# Substitutions in a minibinder for an FAD-dependent oxidoreductase

The target is an FAD-dependent oxidoreductase from the Parcubacteria group.

Target sequence: MPHYTFALKEKKEVARETMAFVFEYGNQEFSFRPGQFVDVTLENPKYKDDQGITRAFSIASSPLDNYLMVATRLTDSAMKKSLAELELGRLVHVDGPLGSFKLHTDKSVPAVMLTGGIGITPFRSIVKDATEQNSEQKLLLIYSNRAPEDAAFVADLEEWRAYNANFNFVTRWTKEDGRIDEKFLKQHIKNLAAPIYYVAGPPGMVAGTTQLLIEIGVKEDNIRFEEFAGY

Starting binder sequence: MTDEEIEQELMTVIRELERILKSLKRVPDDPEMRFFDIIQFRQVKKRFAKVKPMASNPEHLEMVREIEELMEQIRELIK

Predicted structure:
């Protein structure tokens, strides 16, 4: 498996308790497909605990970007604290790309992407790449968060919706309106049998959303998923 | 597919099976998670079936053996 060492170029808060980290490739070439992830291992982390110094992060940048972006919710784990305090210019070890999570190849079949929280990261990569490639594939993102301040990258999504007539997204604020339900799906998806569905996020969210899709008649073979660990 | 691409696909299958196995052991009495783990396992099996015939070098074949052991362990837990 390929191994890289990249320098931290930028870090920024992108939602409540959520940071994005931008790493430079330097003179190295790194190739990936949208939806893939990497393992990031810290070099000499400031903090240590029993949960290790390596985490898997879905790639949030596009393959055409000259940098690697990941984003994560900040937690009290030593790895997450050390990453949040990592000085610009410091190196991290990156192994990958890995993962089977990607858009289907038949562009005549629409994609519906369902996510919340940091589960947005593989979809950010997918949507940015599709927009840059002038893809004609129909893409709908259903982006569920507790409140607007929890939703990373909404400004980017708005920009890409304006550029890309084949991309649309809708938000669901669960504090106010509750979880995604059958009524909401039918409001935004004209033919539930037509798309392939992509679900990414915490295990409970992925399991619940997958169960909902099957209950309303979506075929299991038309559902793809990726779960994220919370630590 | 190149040897490196085959290796990456095999490693991805291993990672997915390890995640499924860990989930089944950690939350054995959660019907929603168990249902999801079974669906995920079926999809990973399909992806493995596509890449397995491409495995030819000793490193690939060792990964295939590891995958089959993981699949057996998962199968025992979902019986």
């Amino acid at each position: 498996m390929p191994h890289y060492t990249f320098a931290l170029k930028e870090k920024k808060e992108v939602a409540r308790e959520t940071m994005a980290f931008v790493f430079e490739y330097g003179n190295q070439e790194f190739s990936f497909r949208p939806g893939q992830f990497v393992d990031v291992t810290l070099e000499n982390p400031k903090y240590k605990d029993d949960q290790g110094i390596t985490r898997a992060f879905s790639i949030a940048s596009s393959p055409l970007d000259n940098y690697l972006m990941v984003a994560t919710r900040l937690t009290d784990s030593a790895m997450k604290k050390s990453l949040a305090e990592l000085e610009l210019g410091r190196l991290v070890h990156v192994d990958g790309p890995l993962g089977s999570f990607k858009l289907h190849t038949d562009k005549s079949v629409p994609a519906v992407m369902l996510t919340g929280g940091i589960g947005i990261t593989p979809f950010r990569s997918i949507v940015k790449d599709a927009t840059e490639q002038n893809s004609e594939q129909k893409l709908l993102l259903i982006y569920s968060n507790r409140a607007p301040e929890d939703a990373a990258f909404v400004a980017d999504l708005e920009e890409w919706r304006a550029y890309n007539a084949n991309f649309n997204f809708v938000t669901r604020w669960t504090k106010e309106d509750g979880r995604i339900d059958e009524k909401f799906l039918k409001q935004h998806i004209k033919n539930l049998a037509a798309p392939i569905y992509y679900v990414a996020g915490p295990p409970g969210m992925v399991a619940g959303t997958t169960q909902l899709l099957i209950e309303i008649g979506v075929k299991e073979d038309n559902i793809r998923f990726e779960e994220f660990a919370g630590y | 597919m190149t040897d490196e691409e085959i290796e990456q696909e095999l490693m991805t299958v291993i990672r997915e099976l390890e995640r499924i196995l860990k989930s089944l052991k950690r939350v054995p009495d959660d019907p929603e998670m168990r249902f999801f783990d079974i669906i995920q396992f079926r999809q990973v099996k399909k992806r493995f079936a596509k890449v397995k015939p491409m495995a030819s070098n000793p490193e690939h074949l060792e990964m295939v053996r590891e995958i089959e052991e993981l699949m057996e362990q998962i199968r025992e837990l979902i019986k």

All structures and binding effects here are model predictions, and experiments might show otherwise.

## Gln43Met

Q: Binder Gln43, in helix 2, hydrogen-bonds to the backbone of target Glu220 and Ile223 and rests against Phe225. What does methionine do here?

A: It is predicted to weaken binding greatly, so the starting design remains the current lead. The variant finds no reliable placement on the target, probably because methionine cannot replace the amide's hydrogen bonds.

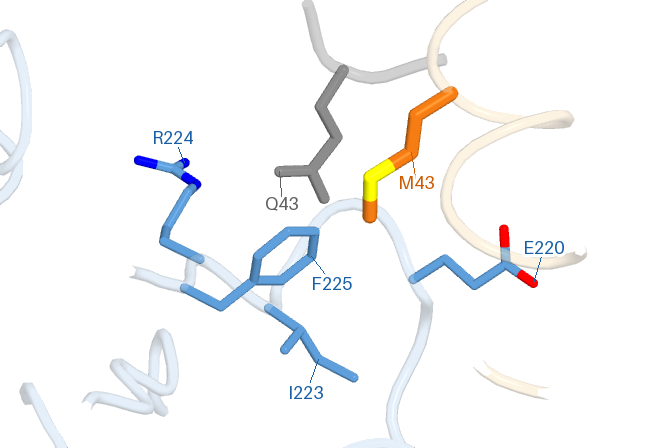
Gln43Met beside target Glu220, Ile223, Arg224 and Phe225, with the old side chain gray, the new one orange and target residues blue. Here and below, any dashes link polar atoms that lie close in one sampled model; the description keeps to bonds found in a majority of the models.

## Gln40Asn/Glu66Arg

Q: Binder Gln40, in helix 2, lies against target Phe225, while Glu66 in helix 3 has no lasting target contact. How do asparagine and arginine fare?

A: The pair is predicted to strengthen binding and becomes the current lead. Asn40 still touches Phe225, Arg66 makes no steady contact, and binder Phe36 now reaches target Glu227. The shorter amide may allow a closer fit, but neither substitution can be credited alone.

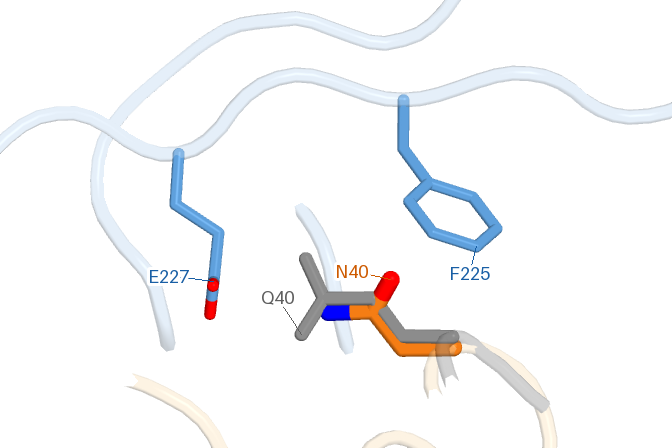
Gln40Asn with target Phe225 and Glu227.

## Arg19Gln/Arg75Glu

Q: Binder Arg19, in helix 1, packs against target Glu227, forming a salt bridge and a hydrogen bond to its backbone. Arg75 in helix 3 has no steady partner on the target. What follows when they become glutamine and glutamate?

A: The variant is computed to be unfavorable and is dropped. Gln19 hydrogen-bonds to Glu227 without the salt bridge, and Glu75 stays uninvolved. Either the lost ion pair or the distant charge reversal could be responsible.

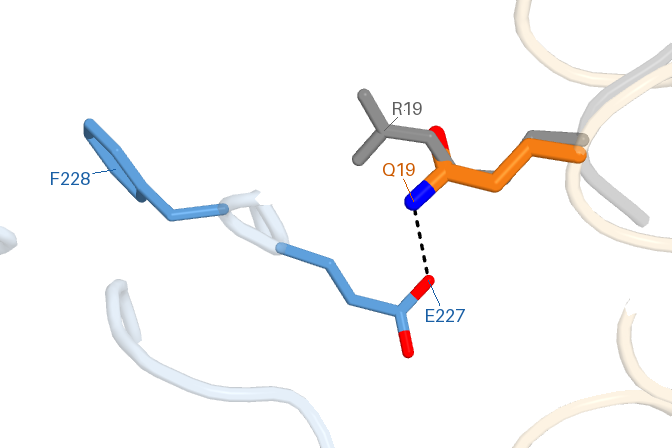
Arg19Gln with target Glu227 and Phe228.

## Glu4Ser/Glu32Asp

Q: Binder Glu4 in helix 1 touches target Pro2, and Glu32 in helix 2 touches target Ala207. What happens when both are shortened?

A: Binding is predicted to diminish sharply, and the current lead stands. No dependable bound arrangement emerges. Shorter side chains may miss their partners, and both replacements suit helices less well than glutamate, but their effects are not separated.

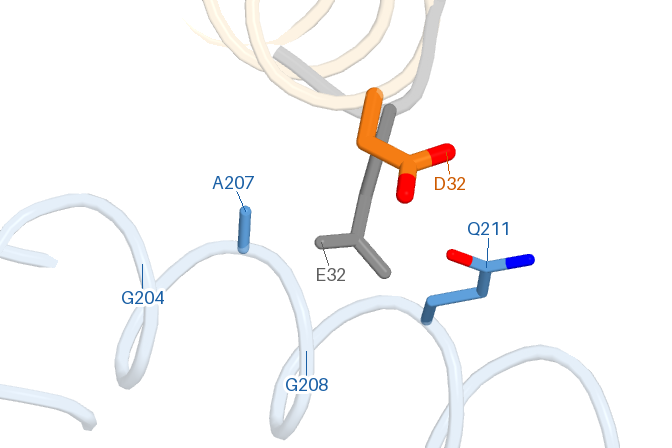
Glu32Asp with target Gly204, Ala207, Gly208 and Gln211.

## Thr12Gln/Gln43Tyr

Q: Binder Thr12, in helix 1, sits against target Gly99 and hydrogen-bonds to its backbone. Gln43 bonds to the backbone of target Glu220 and Ile223, beside Phe225. What do glutamine and tyrosine bring?

A: They are predicted to destabilize the complex severely and are discarded. The binder's position becomes uncertain. Both substitutions enlarge residues that meet the target's backbone, where geometry is probably demanding. Losing the Gln43 amide may be enough, as the methionine variant suggests.

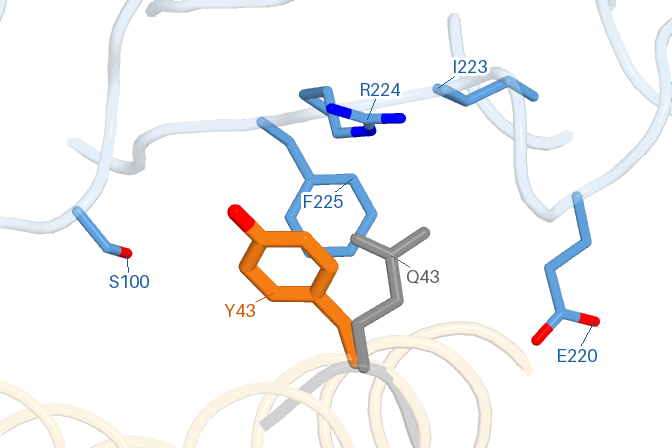
Gln43Tyr, laid onto the earlier design's pose, with target Ser100, Glu220, Ile223, Arg224 and Phe225.

## Asp37Tyr

Q: Binder Asp37, in helix 2, makes no consistent contact with the target. What is the effect of tyrosine?

A: Tyrosine is predicted to boost binding, and this variant takes over as the current lead. Tyr37 packs against target Glu227 and hydrogen-bonds to it. Binder Met33 gains target Ala207, while binder Phe35 and Phe36 lose Gln211 and Glu227, respectively. A neutral ring with a hydroxyl likely suits this acidic neighbor better than another carboxylate does.

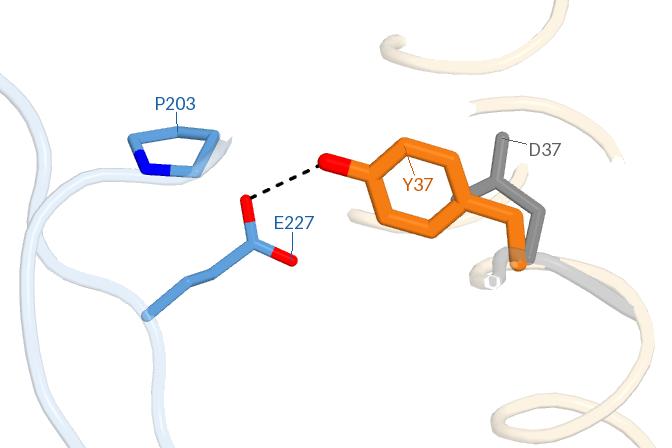
Asp37Tyr with target Pro203 and Glu227.

## Ile39Val/Arg47Asp

Q: In binder helix 2, Ile39 nestles against target Glu220 and Phe225, and Arg47 touches and hydrogen-bonds to target Ser100. How do valine and aspartate compare?

A: Together they are computed to be highly unfavorable, leaving the current lead in place. The modelled complex is too uncertain to assign contacts. Valine may leave a gap and aspartate may fall short of Ser100, though either change could dominate.

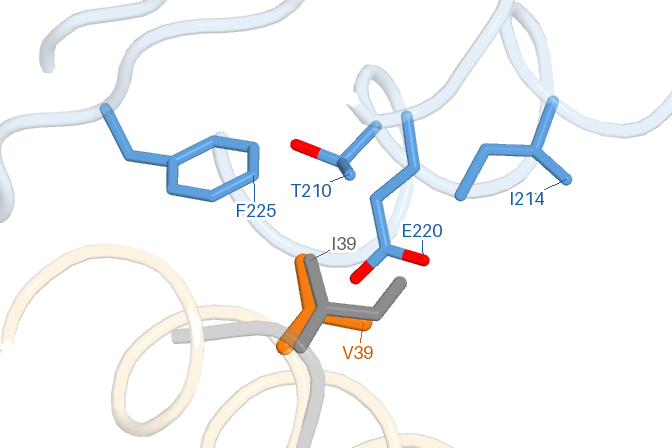
Ile39Val with target Thr210, Ile214, Glu220 and Phe225.

## Met11Ile/Phe35Arg

Q: Binder Met11 in helix 1 contacts target Leu98, and Phe35 in helix 2 contacts target Ile214. What comes of isoleucine and arginine?

A: This combination is predicted to stabilize the complex and is carried forward as the current lead. Ile11 keeps Leu98 and adds target Met1, while Arg35 trades Ile214 for a hydrogen bond to target Gln211. Added hydrophobic packing, the new polar partner, or both may account for the gain.

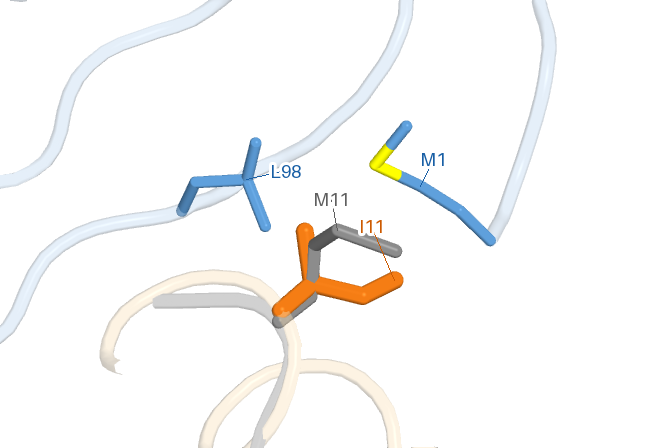
Met11Ile with target Met1 and Leu98.

## Arg35Lys/Asn40Arg

Q: Binder Arg35 hydrogen-bonds to target Gln211, and Asn40 lies against target Phe225. What if they become lysine and arginine?

A: Binding is predicted to weaken, so neither is kept. Lys35 only grazes Gln211 and Ile214. Arg40 retains Phe225 and forms a salt bridge with target Glu227, yet the variant still falls behind. The missing hydrogen bond or the extra bulk at position 40 may outweigh that ion pair.

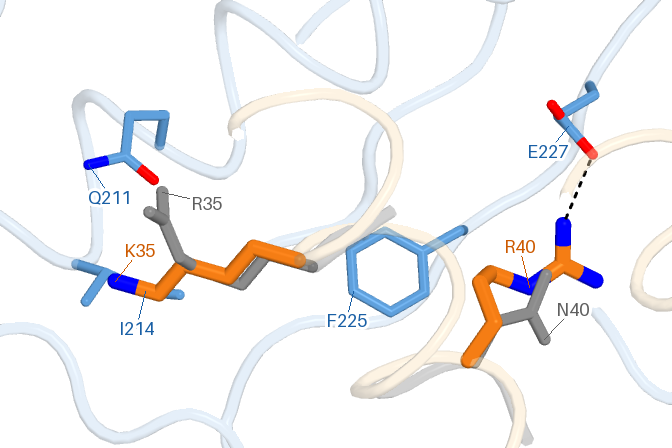
Arg35Lys/Asn40Arg with target Gln211, Ile214, Phe225 and Glu227.

## Gln8Trp/Arg35Leu

Q: Binder Gln8, in helix 1, touches target Pro2 and Leu98, while Arg35 bonds to target Gln211. How do two hydrophobic replacements fare?

A: They are predicted to diminish binding greatly and are set aside. Trp8 holds no steady contact, and Leu35 merely brushes Gln211. Binder Glu4 loses target Pro2, and binder Glu7 and Ile11 lose Met1. Tryptophan may be too bulky beside the target's N-terminus, although the lost Arg35 bond could also contribute.

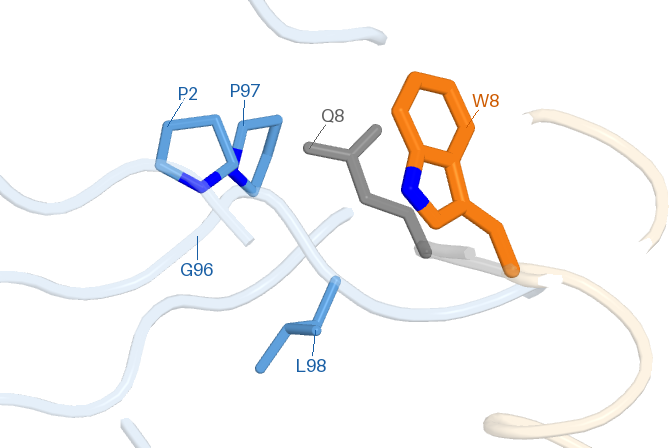
Gln8Trp with target Pro2, Gly96, Pro97 and Leu98.

## Met33Phe

Q: Binder Met33, in helix 2, covers target Pro203 and Ala207. What does an aromatic ring change?

A: Predicted binding is essentially unchanged, and the current lead keeps methionine. Phe33 holds both contacts and adds target Gly204. This patch of small residues seems to accept either hydrophobic side chain.

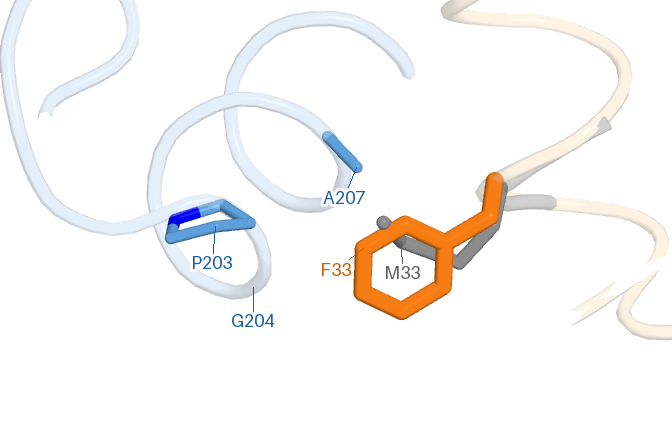
Met33Phe with target Pro203, Gly204 and Ala207.

## Glu32Asp/Phe36Gly

Q: Binder Glu32 touches target Ala207 and Gln211. Phe36, also in helix 2, packs among target Val206, Ala207, Thr210 and Phe225. What results from aspartate and glycine?

A: A large destabilization of the complex is predicted, and the variant is dropped. No trustworthy binding position remains. Glycine removes a well-surrounded ring and probably loosens the helix. However, Glu32Asp also appears in an earlier steep decline, so the loss cannot be assigned to Phe36Gly alone.

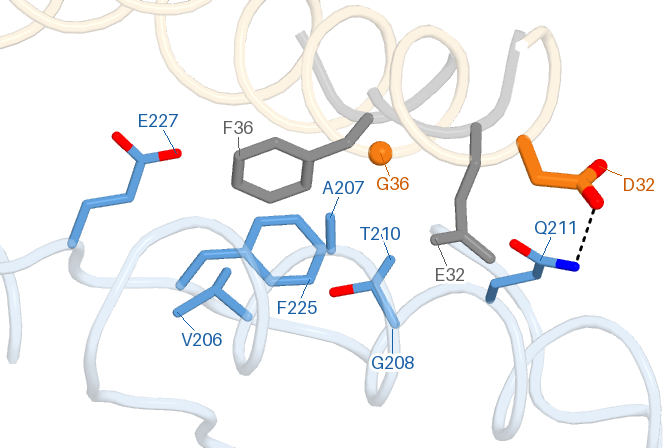
Glu32Asp/Phe36Gly with target Val206, Ala207, Gly208, Thr210, Gln211, Phe225 and Glu227.

## Arg19Gln

Q: In the current lead, binder Arg19 rests against target Glu227 without a salt bridge. What does glutamine do on its own?

A: The substitution is computed to be about neutral and is not adopted. Gln19 scarcely reaches Glu227. The earlier Arg19Gln/Arg75Glu loss may therefore stem from Arg75Glu, or Arg19 may matter less now that binder Tyr37 engages Glu227.

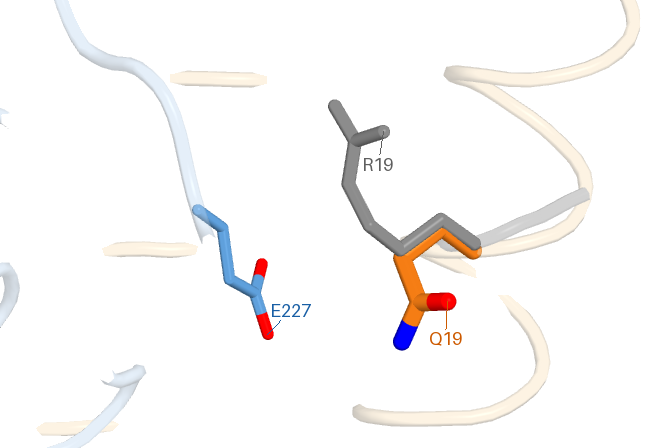
Arg19Gln with target Glu227.

## Arg19Met/Glu32Ile

Q: Binder Arg19 touches target Glu227, and Glu32 touches target Ala207 and Gln211. What happens when both become nonpolar?

A: The prediction shows little change in binding, so the current lead stays. Met19 and Ile32 preserve those contacts. Charge appears dispensable at both sites in this background. Position 32 may instead need nonpolar surface, which isoleucine and glutamate's stem offer more of than aspartate.

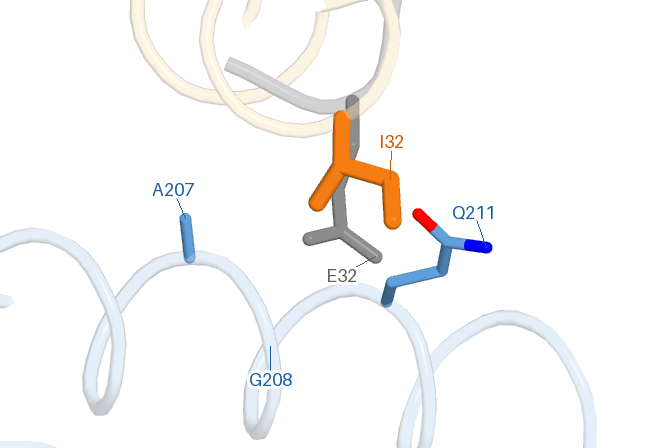
Glu32Ile with target Ala207, Gly208 and Gln211.

## Ile39Lys

Q: Binder Ile39 packs against target Glu220 and Phe225. How does lysine behave there?

A: Lysine is predicted to weaken binding drastically and is rejected. It touches target Ile214 and Glu220 but loses Phe225 and forms no salt bridge. Binder Glu32 loses Ala207 and Gln211, and Arg35 loses its hydrogen bond to Gln211. A charge in this largely nonpolar spot probably unsettles the neighboring turns of helix 2.

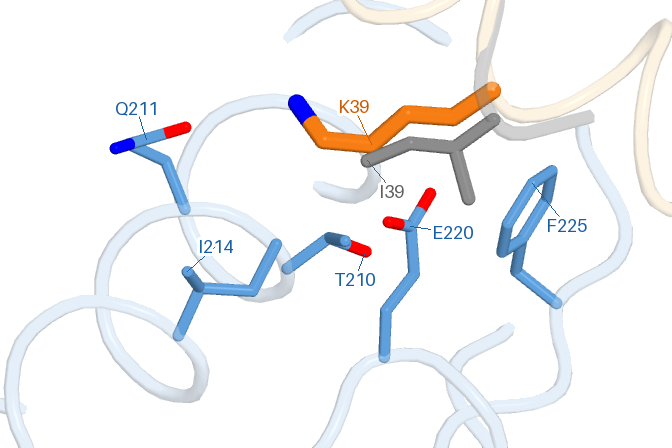
Ile39Lys with target Thr210, Gln211, Ile214, Glu220 and Phe225.

## Gln8Leu

Q: Binder Gln8 lies against target Pro2 and Leu98. What is the effect of leucine?

A: It is predicted to leave binding much the same, and Gln8 is retained. Leu8 keeps both contacts, suggesting that moderate size matters more than polarity here. Binder Arg35 loses its hydrogen bond to target Gln211, a distant change that the local contacts do not explain, so that bond may not be essential.

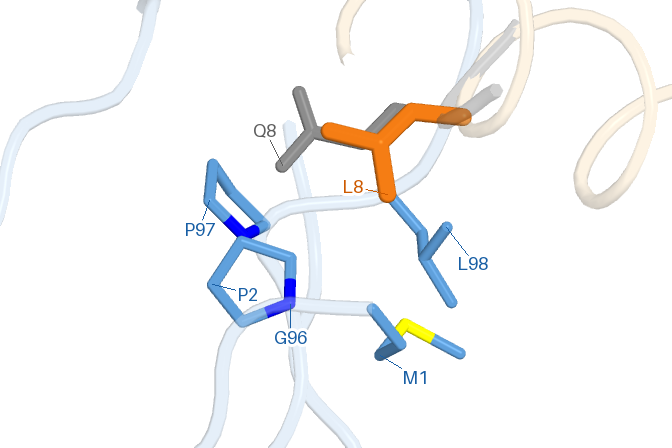
Gln8Leu with target Met1, Pro2, Gly96, Pro97 and Leu98.

## Glu4Leu/Ile11Tyr

Q: Binder Glu4 touches target Pro2, and Ile11 touches target Met1 and Leu98. What do leucine and tyrosine offer?

A: The pair is computed to make little difference and is not carried forward. Both new residues keep the old partners. The target's N-terminal edge seems to tolerate varied side chains that maintain packing.

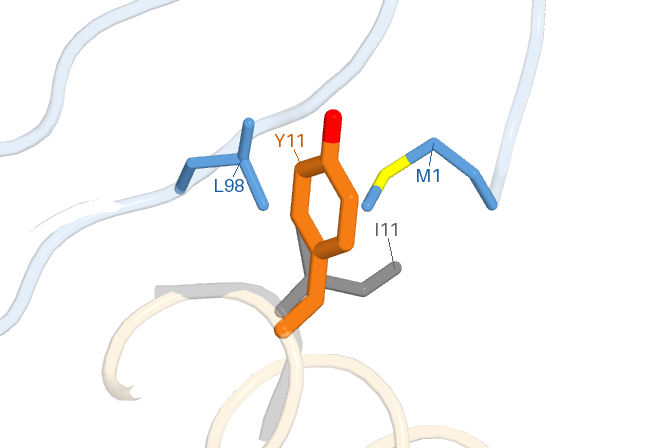
Ile11Tyr with target Met1 and Leu98.

## Ile39Met

Q: Binder Ile39 sits against target Glu220 and Phe225. How does an unbranched hydrophobic residue compare?

A: The predicted stability of the complex holds roughly level, and the current lead keeps isoleucine. Met39 preserves both contacts and adds target Thr210, while binder Glu32 loses target Gln211. Set beside the lysine result, this suggests that nonpolar character matters more than exact shape.

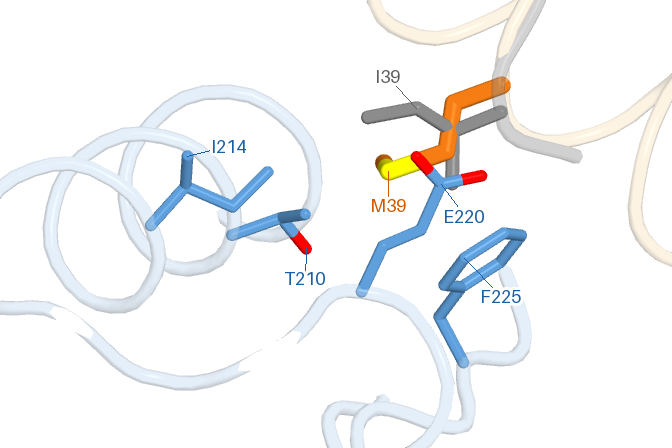
Ile39Met with target Thr210, Ile214, Glu220 and Phe225.

## What this target wants from a binder

The best design overall is Met11Ile/Phe35Arg/Asp37Tyr/Gln40Asn/Glu66Arg, which has a confidently modelled interface and is predicted to bind far more strongly than the start.

Final binder sequence: MTDEEIEQELITVIRELERILKSLKRVPDDPEMRRFYIINFRQVKKRFAKVKPMASNPEHLEMVRRIEELMEQIRELIK

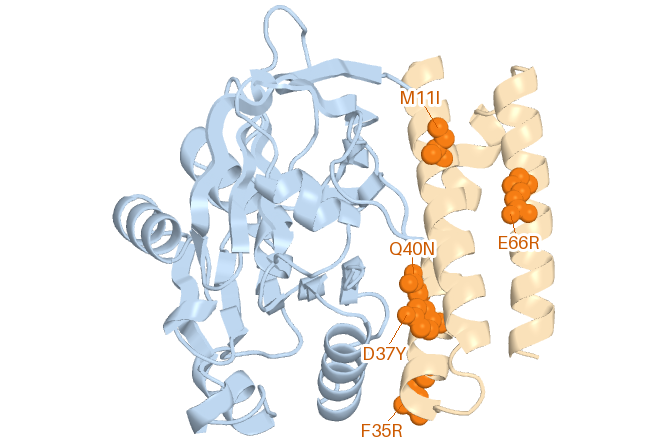
The whole final complex, with the target pale blue, the binder pale orange and side chains that differ from the start as orange spheres.

The predictions favor a hydrophobic center on binder helix 2, with Phe36 among target Val206, Ala207, Thr210 and Phe225, isoleucine or methionine at 39, and methionine or phenylalanine at 33. Beside it, they favor Gln43 bonding to the target's backbone and Tyr37 engaging target Glu227. Binder Asn40, Arg35 and Ile11 are supported only as members of pairs, as is Arg66, which makes no steady contact.

Around this center, binder Thr12 meets target Gly99, while Glu16 and Arg47 hydrogen-bond to Ser100. Binder Glu9, Arg15, Arg42 and Lys46 form salt bridges with target Arg33, Asp39, Glu220 and Asp221, respectively. None of these is varied alone. Binder positions 4, 8, 11, 19 and 32 appear more permissive and accept suitably sized hydrophobic residues.

The predictions most clearly disfavor lysine at 39 and replacing the Gln43 amide. Paired substitutions also counsel caution with aspartate at 32 or 47, glycine at 36 and tryptophan at 8. An extra contact, even a salt bridge, does not by itself improve predicted binding.